The target is a MerR family transcriptional regulator from Alphaproteobacteria.

Target sequence: MPEAFRIGELSRRSGRSIHTIRWYEAQGLMPGVTRDAGGRRVYASDHVIWLELVDRLRLTGMSVAEIRAYARHVREGRAGRPRLRDILAAHAAETGRRIEDLREAKSFIERKIRFYDDWITTGVRPAIPKRPKPRP

Starting binder sequence: KDWRAAFDGLSPEELNQALDLAEEAGREFDRALRAARGVPEDDFDFDFDDDEDFDEFMEQMMAELKKLLQ

Predicted starting complex, target first:
């Protein structure tokens, strides 16, 4: 059963500070926030899931403008779901390309570490290995 | 004055830096505000007064961000 709760409980469940949650709301990134009779913000379990997604999109390179566009399609309900799926698929593909680039960079750095290990051990500068050619 | 628009131009890396700063500074500001108003530390439902305290915090934080992003 979904229960309504206040910003403090949302903060605890999401791991984001109250200030970050308020910032998301001010930027138009928090769909469905309501207020009680006393004017205080009311949240639900869907907001916890939403903040987790927004955190992941942000940390993997979406801009504010892109996340705002995503949030607009969430507000469209069923009609927006194909667009949401396409946005996430494109983002996942780009994130995958970045992961591969980082893996290759790490491998280069590890070879450079071995180059210096050899130099330190022998006292003679090692020969520079030929760089592997990228596959077409 | 309108700190809300300042985030539109940030790169993803700058946005992440901005939110890390806001997270760290906000915890300190929240503690000070609760103490000034006599709010218990374990009051899970405390919120900013709707706009003025939060806007003031964000203006100060944006000034610090501009220094870091130079």
């Amino acid at each position: 059963m979904p229960e309504a709760f206040r910003i403090g409980e949302l903060s605890r469940r999401s791991g984001r500070s109250i200030h970050t949650i308020r910032w998301y709301e001010a930027q138009g990134l928090m769909p469905g926030v309501t207020r009680d009779a006393g004017g205080r913000r009311v949240y639900a379990s869907d907001h916890v899931i939403w903040l987790e997604l927004v955190d992941r999109l942000r940390l993997t390179g979406m801009s504010v403008a892109e996340i705002r566009a995503y949030a607009r399609h969430v507000r469209e309900g069923r009609a927006g779901r194909p667009r949401l799926r396409d946005i996430l698929a494109a983002h996942a593909a780009e994130t995958g390309r970045r992961i591969e680039d980082l893996r290759e960079a790490k491998s280069f750095i590890e070879r450079k570490i071995r180059f210096y290990d050899d130099w330190i051990t022998t006292g003679v500068r090692p020969a520079i290995p030929k760089r592997p050619k990228p596959r077409p | 004055k309108d700190w809300r628009a300042a985030f539109d131009g940030l790169s993803p890396e700058e946005l992440n830096q901005a939110l890390d700063l806001a997270e760290e500074a906000g915890r300190e500001f929240d503690r000070a505000l609760r103490a000034a108003r006599g709010v218990p530390e374990d009051d899970f439902d405390f919120d900013f007064d709707d706009d003025e305290d939060f806007d003031e915090f964000m203006e100060q934080m944006m000034a610090e961000l501009k220094k870091l992003l130079q």

All structures and binding changes described here are computational predictions, not experimental observations.

## L19T and F54E

Put simply, L19T with F54E is predicted to make the binder stick far less tightly than the starting design. Binder L19, in helix 1, rests against target W23 and R58, while F54, in helix 2, meets target H19, R22 and W23. The variant cannot be reliably placed on the target. Losing hydrophobic cover on W23 may be why, though the substitutions cannot be judged separately.

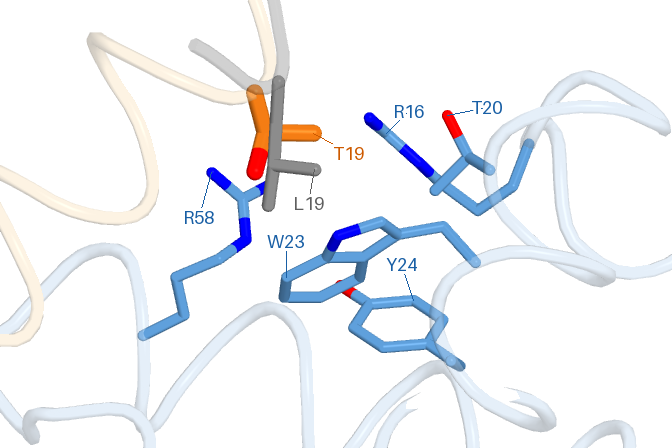
L19T laid onto the earlier pose near target W23, Y24 and R58, with the old side chain gray, the new one orange and target residues blue. Dashes in these pictures mark polar contacts in a single prediction; the text goes by what most predictions agree on, which may be fewer bonds.

## F48D

Where F48D is made, predicted affinity climbs. In the loop between the binder's helices, the phenylalanine lies against target I18 and H19. The aspartate instead touches target I7, forms a backbone hydrogen bond with R22 and makes a salt bridge to R41. A small acid plausibly suits this arginine-rich patch better than a ring. This variant becomes the incumbent.

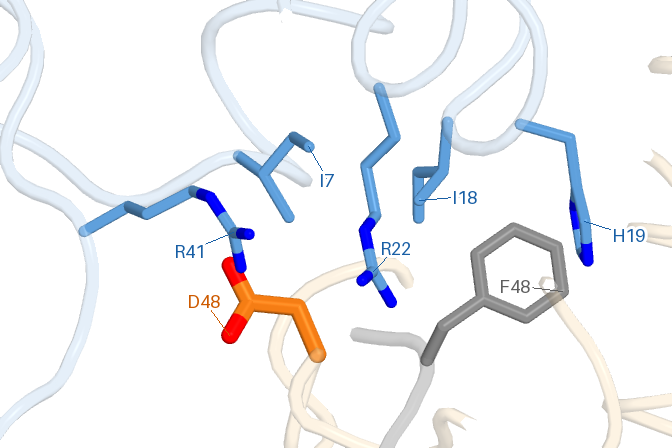
F48D with target I7, I18, H19, R22 and R41.

## D48F and M61F

With D48F and M61F, predicted binding falls far short of the incumbent's, and no dependable pose emerges. The reversion removes the acid that pairs with target R41, and binder M61, in helix 2, normally touches target W23. Since the variant differs from the starting design only by M61F, a rigid ring there probably fits worse than flexible methionine.

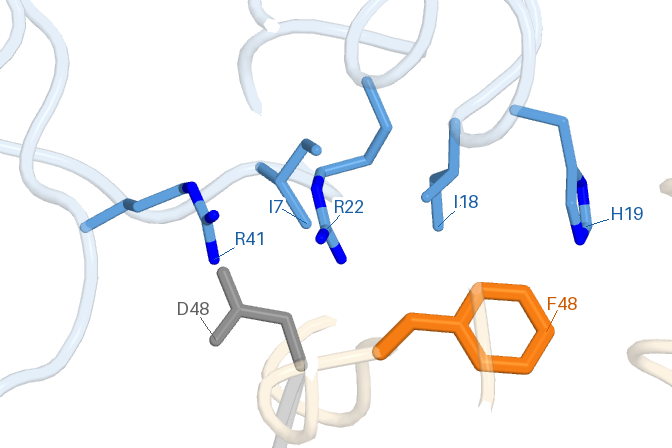
D48F with target I7, I18, H19, R22 and R41.

## F44P

On a quick pass, F44P seems to help predicted binding. The loop phenylalanine contacts target G8 and I18, whereas proline only grazes target R12. The pose shifts: binder L19 reaches target V64, E23 hydrogen-bonds to target Y24, and G26 makes a backbone hydrogen bond to target S17. Proline may restrict the loop in a way that favors this seating. F44P joins F48D in the incumbent.

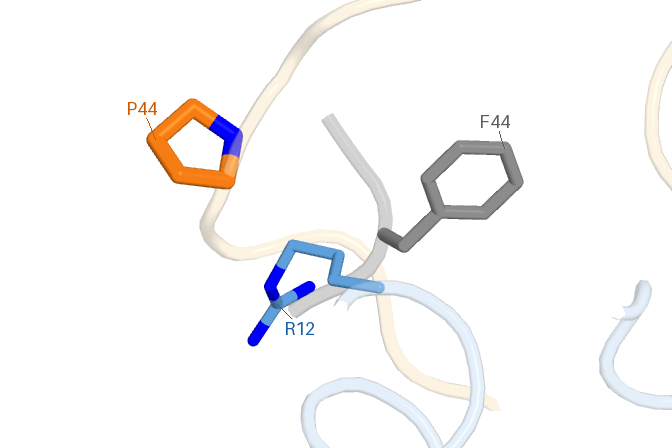
F44P near target R12, with the old binder laid onto the new pose.

## D8E

The modeled complex suggests that D8E greatly loosens binding. Binder D8, in the N-terminal loop, has no lasting target contact, and the longer glutamate reaches a salt bridge with target R68. However, binder D20 loses its salt bridge to target R58, and L19 and A22 leave target V64 and W23. The peripheral ion pair may come at the expense of helix 1's fit.

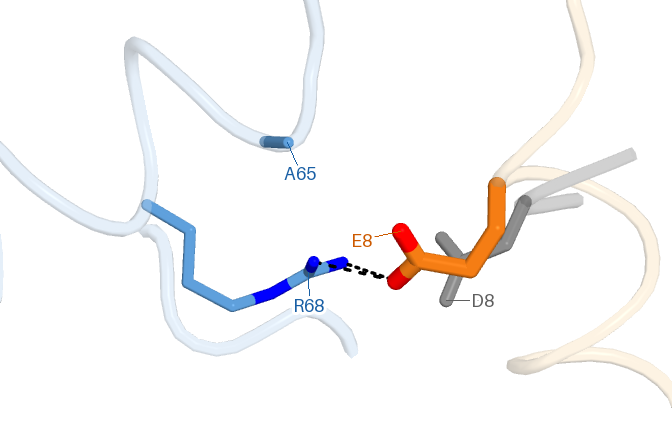
D8E near target A65 and R68, with the old binder laid onto the new pose.

## D48M and F57I

Against the incumbent, D48M with F57I is computed to bind far worse. Binder D48 now hydrogen-bonds to target H19, and methionine replaces that bond with nonpolar contact to target I18 and H19. In helix 2, F57 covers target H19 and W23, but isoleucine scarcely reaches H19. The pose shifts, and either loss could be responsible.

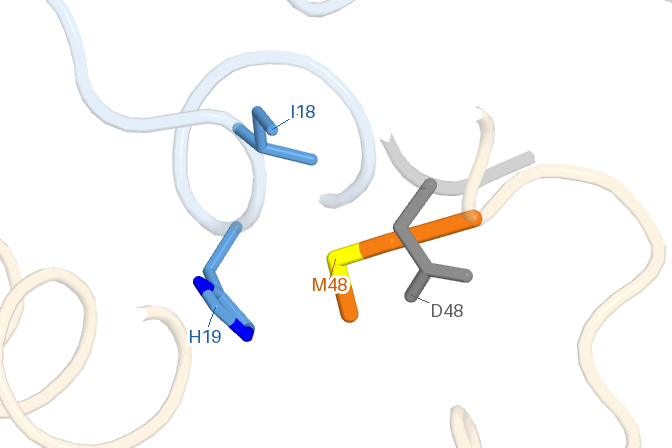
D48M with target I18 and H19.

## R4Q and F54E

In short, R4Q with F54E is expected to make the binder hold on much less tightly. In the N-terminal loop, R4 only brushes target A26, while glutamine hydrogen-bonds to that residue's backbone and touches target Q27 and R68. Binder E54 gains salt bridges to target R22 and R41 but gives up the ring's contacts with W23 and A26. F54E has now appeared in both this failed pairing and the one with L19T, which casts suspicion on it without isolating it.

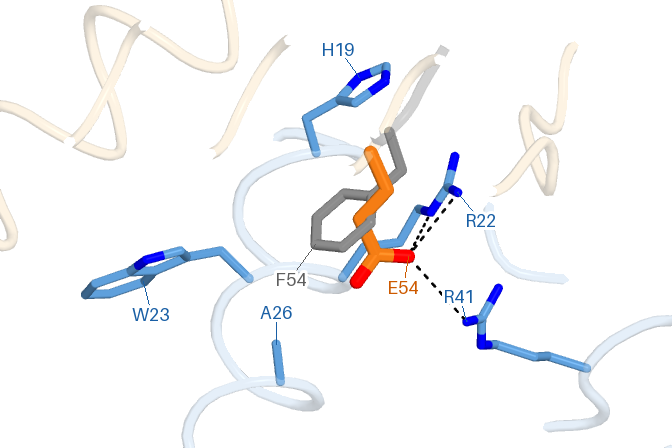
F54E with target H19, R22, W23, A26 and R41.

## D30E

With D30E in place, predicted affinity slips. From helix 1, binder D30 nestles against target S17 and I18 and hydrogen-bonds to the backbone of I18 and H19, at the start of a target helix. Glutamate keeps only a faint contact with I18. Its extra methylene probably carries the carboxylate past the exposed backbone amides.

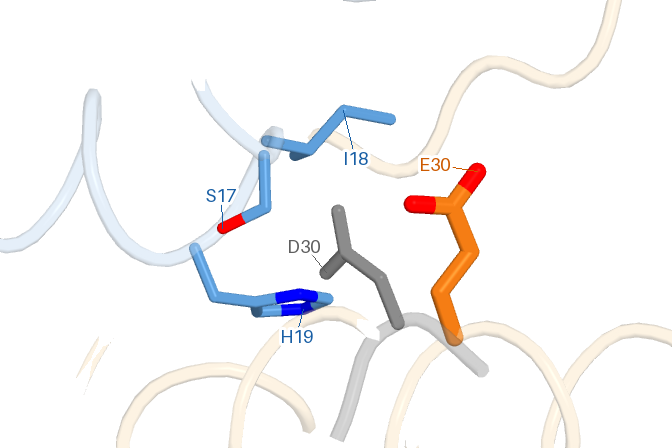
D30E with target S17, I18 and H19.

## G26P and D47E

The variant carrying G26P and D47E greatly underperforms the incumbent in predicted binding, and its placement is uncertain. Binder G26, within helix 1, makes a backbone hydrogen bond to target S17. Loop residue D47 pairs with target R6 and hydrogen-bonds to the G8 backbone. Proline could distort the helix, or glutamate could overreach, and this variant cannot distinguish the two.

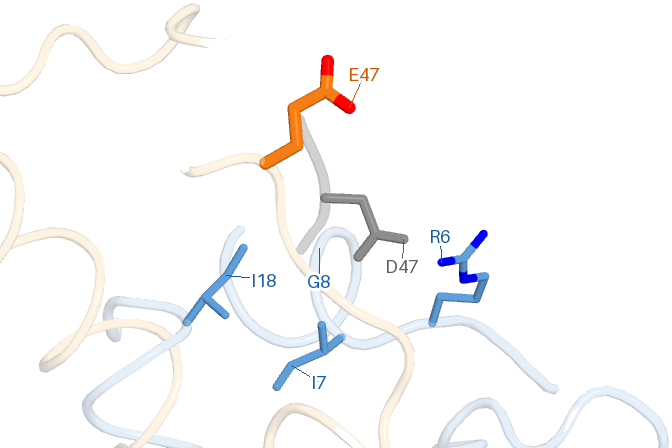
D47E laid onto the earlier pose near target R6, I7, G8 and I18.

## F54Y

At first look, F54Y seems to hurt predicted binding badly, leaving no trustworthy pose. Binder F54 sits against target R22, W23 and A26, and tyrosine adds only a hydroxyl. This site probably has little tolerance for a polar group, which also fits both F54E results.

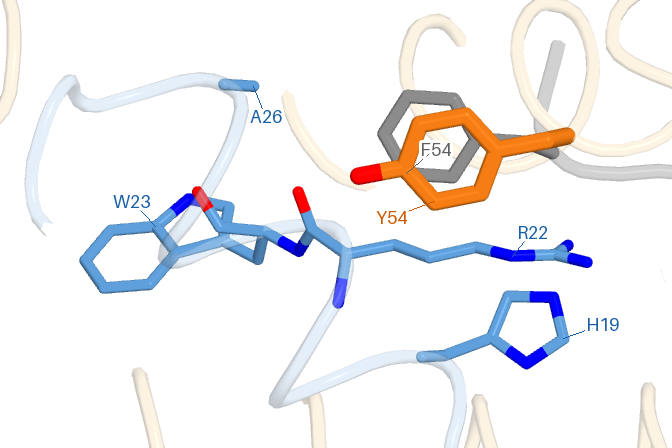
F54Y with target H19, R22, W23 and A26.

## A22F and D48W

Modeling suggests that A22F with D48W loosens binding considerably. In helix 1, phenylalanine keeps A22's contact with target W23 but loses its backbone hydrogen bond to target T20. Binder W48 leans on target I18 and H19 in place of the aspartate's hydrogen bond. Binder D20 and E23 also lose their links to target R58 and Y24. Added bulk may unseat the binder, though neither substitution is isolated.

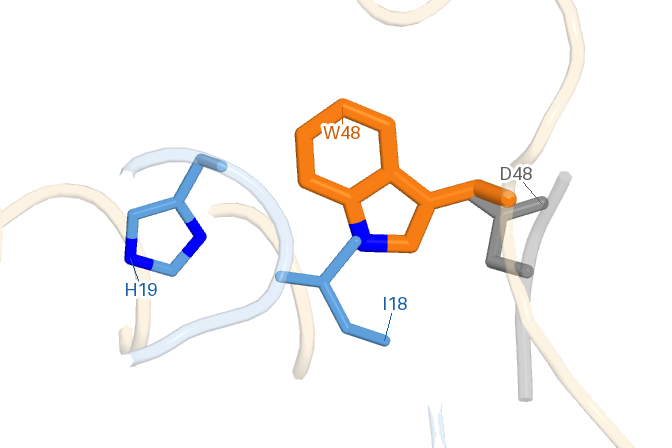
D48W with target I18 and H19.

## L19A and E56R

Compared with the incumbent, L19A with E56R comes out far better in computed binding. Binder L19 touches target W23, Y24, R58 and V64, and alanine retains only W23. Nearby, binder N16 gains a backbone hydrogen bond to target R58 and contact with S63. Position 56, in helix 2, has no persistent target contact as either residue. A smaller residue 19 may let helix 1 settle closer, but an indirect effect of E56R remains possible. Both substitutions enter the incumbent.

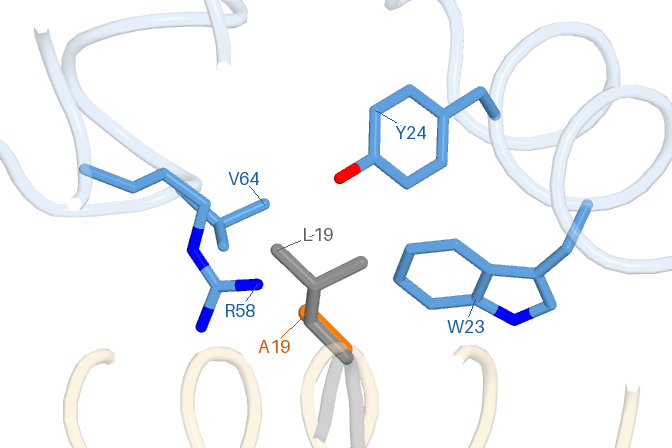
L19A with target W23, Y24, R58 and V64.

## A22Q and E23R

Simply stated, A22Q with E23R is predicted to weaken the binder's grip. In helix 1, glutamine preserves A22's contacts and adds a hydrogen bond to target T20. Binder E23 pairs with target R16 and hydrogen-bonds to Y24, whereas arginine finds target D55 but brings positive charge close to R16. The charge reversal is the likelier cause, although it is not tested alone.

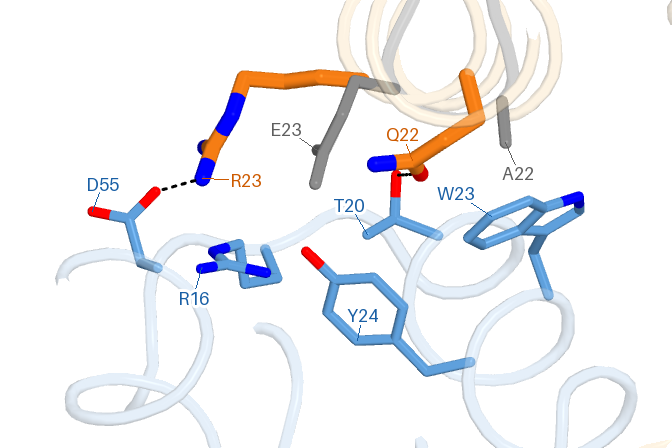
E23R and A22Q with target R16, T20, W23, Y24 and D55.

## A19V

Where A19V is introduced, predicted affinity drops sharply. Valine keeps the contact with target W23 and adds R58, but binder N16 loses its links to target R58, S63 and V64. Even this modest, branched side chain appears to prop helix 1 out of position. That supports small size as the preference here, consistent with the earlier leucine and threonine results.

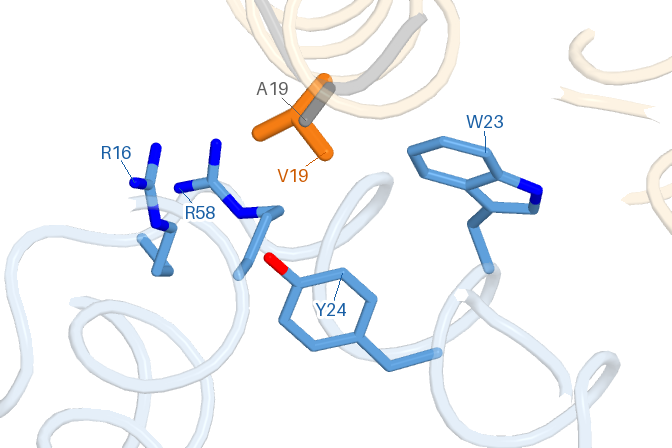
A19V near target R16, W23, Y24 and R58, with the old binder laid onto the new pose.

## D51S

In predicted binding, the D51S variant trails the incumbent. Binder D51, early in helix 2, forms salt bridges with target R22 and R41, and serine holds no stable contact. Loop residues F46 and D47 also lose hydrogen bonds to target R12 and G8, so the charge may help anchor the neighboring loop.

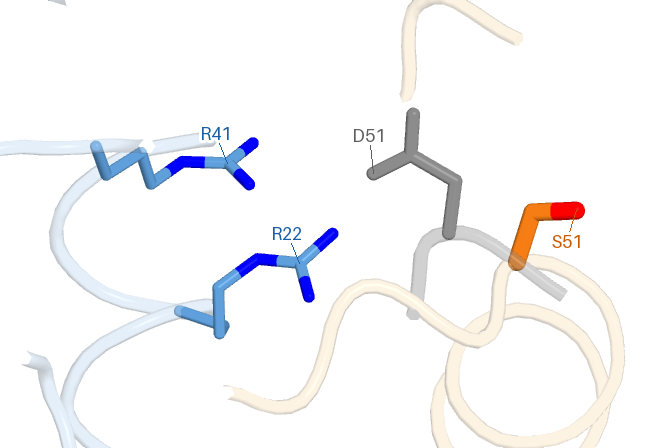
D51S with target R22 and R41.

## A18M

On a brief check, A18M seems to harm predicted binding. Alanine in helix 1 just skims target W23, and methionine makes fuller contact with it. The contacts do not explain the decline.

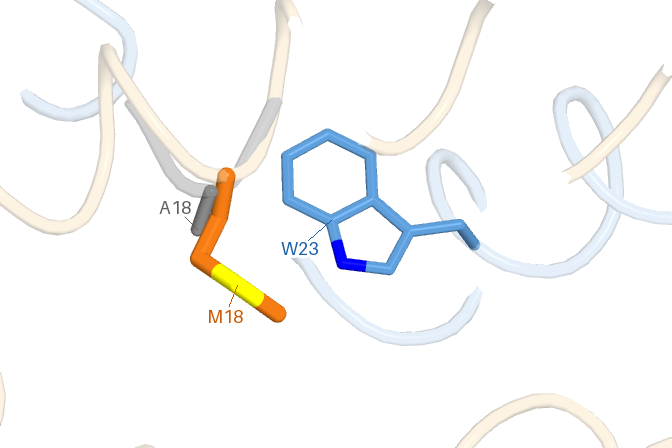
A18M with target W23.

## The resulting design

The best design carries L19A, F44P, F48D and E56R. It has a confidently modeled interface and is predicted to bind far better than the starting design.

Final binder sequence: KDWRAAFDGLSPEELNQAADLAEEAGREFDRALRAARGVPEDDPDFDDDDDEDFDRFMEQMMAELKKLLQ

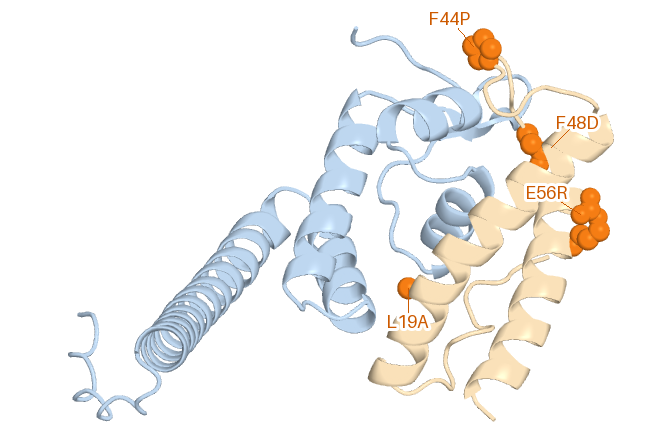
The whole final complex, with the target pale blue, the binder pale orange and side chains that differ from the start as orange spheres.

## What the target favors

The predictions favor a close hydrophobic fit around target W23, supplied by binder F7, F54, M58 and M61 together with small residues at 19 and 22. Position 54 does best as phenylalanine, 61 as methionine, and 18 and 19 as alanine. Binder F29 and F57 lie against target H19, while L15 and N16 engage the stretch from target R58 to A65.

Around that center, the predictions favor acids facing the target's arginines: binder D20 at R58, E23 at R16, D49 at R41, and D51 at R22 and R41. Short aspartates suit position 30, against the target's I18 and H19 backbone, and position 48, beside target H19. Proline is preferred to phenylalanine at loop position 44.

The changes to avoid are added bulk at 18 or 19, polar groups at 54, large hydrophobic residues at 48, glutamate at 8 or 30, and loss of the charge at 51. Proline at 26 and arginine at 23 are also suspect, though tested only in combination. Extra contacts or a new salt bridge often accompany weaker predicted binding, so a substitution is best judged by whether helix 1 and the loop stay seated.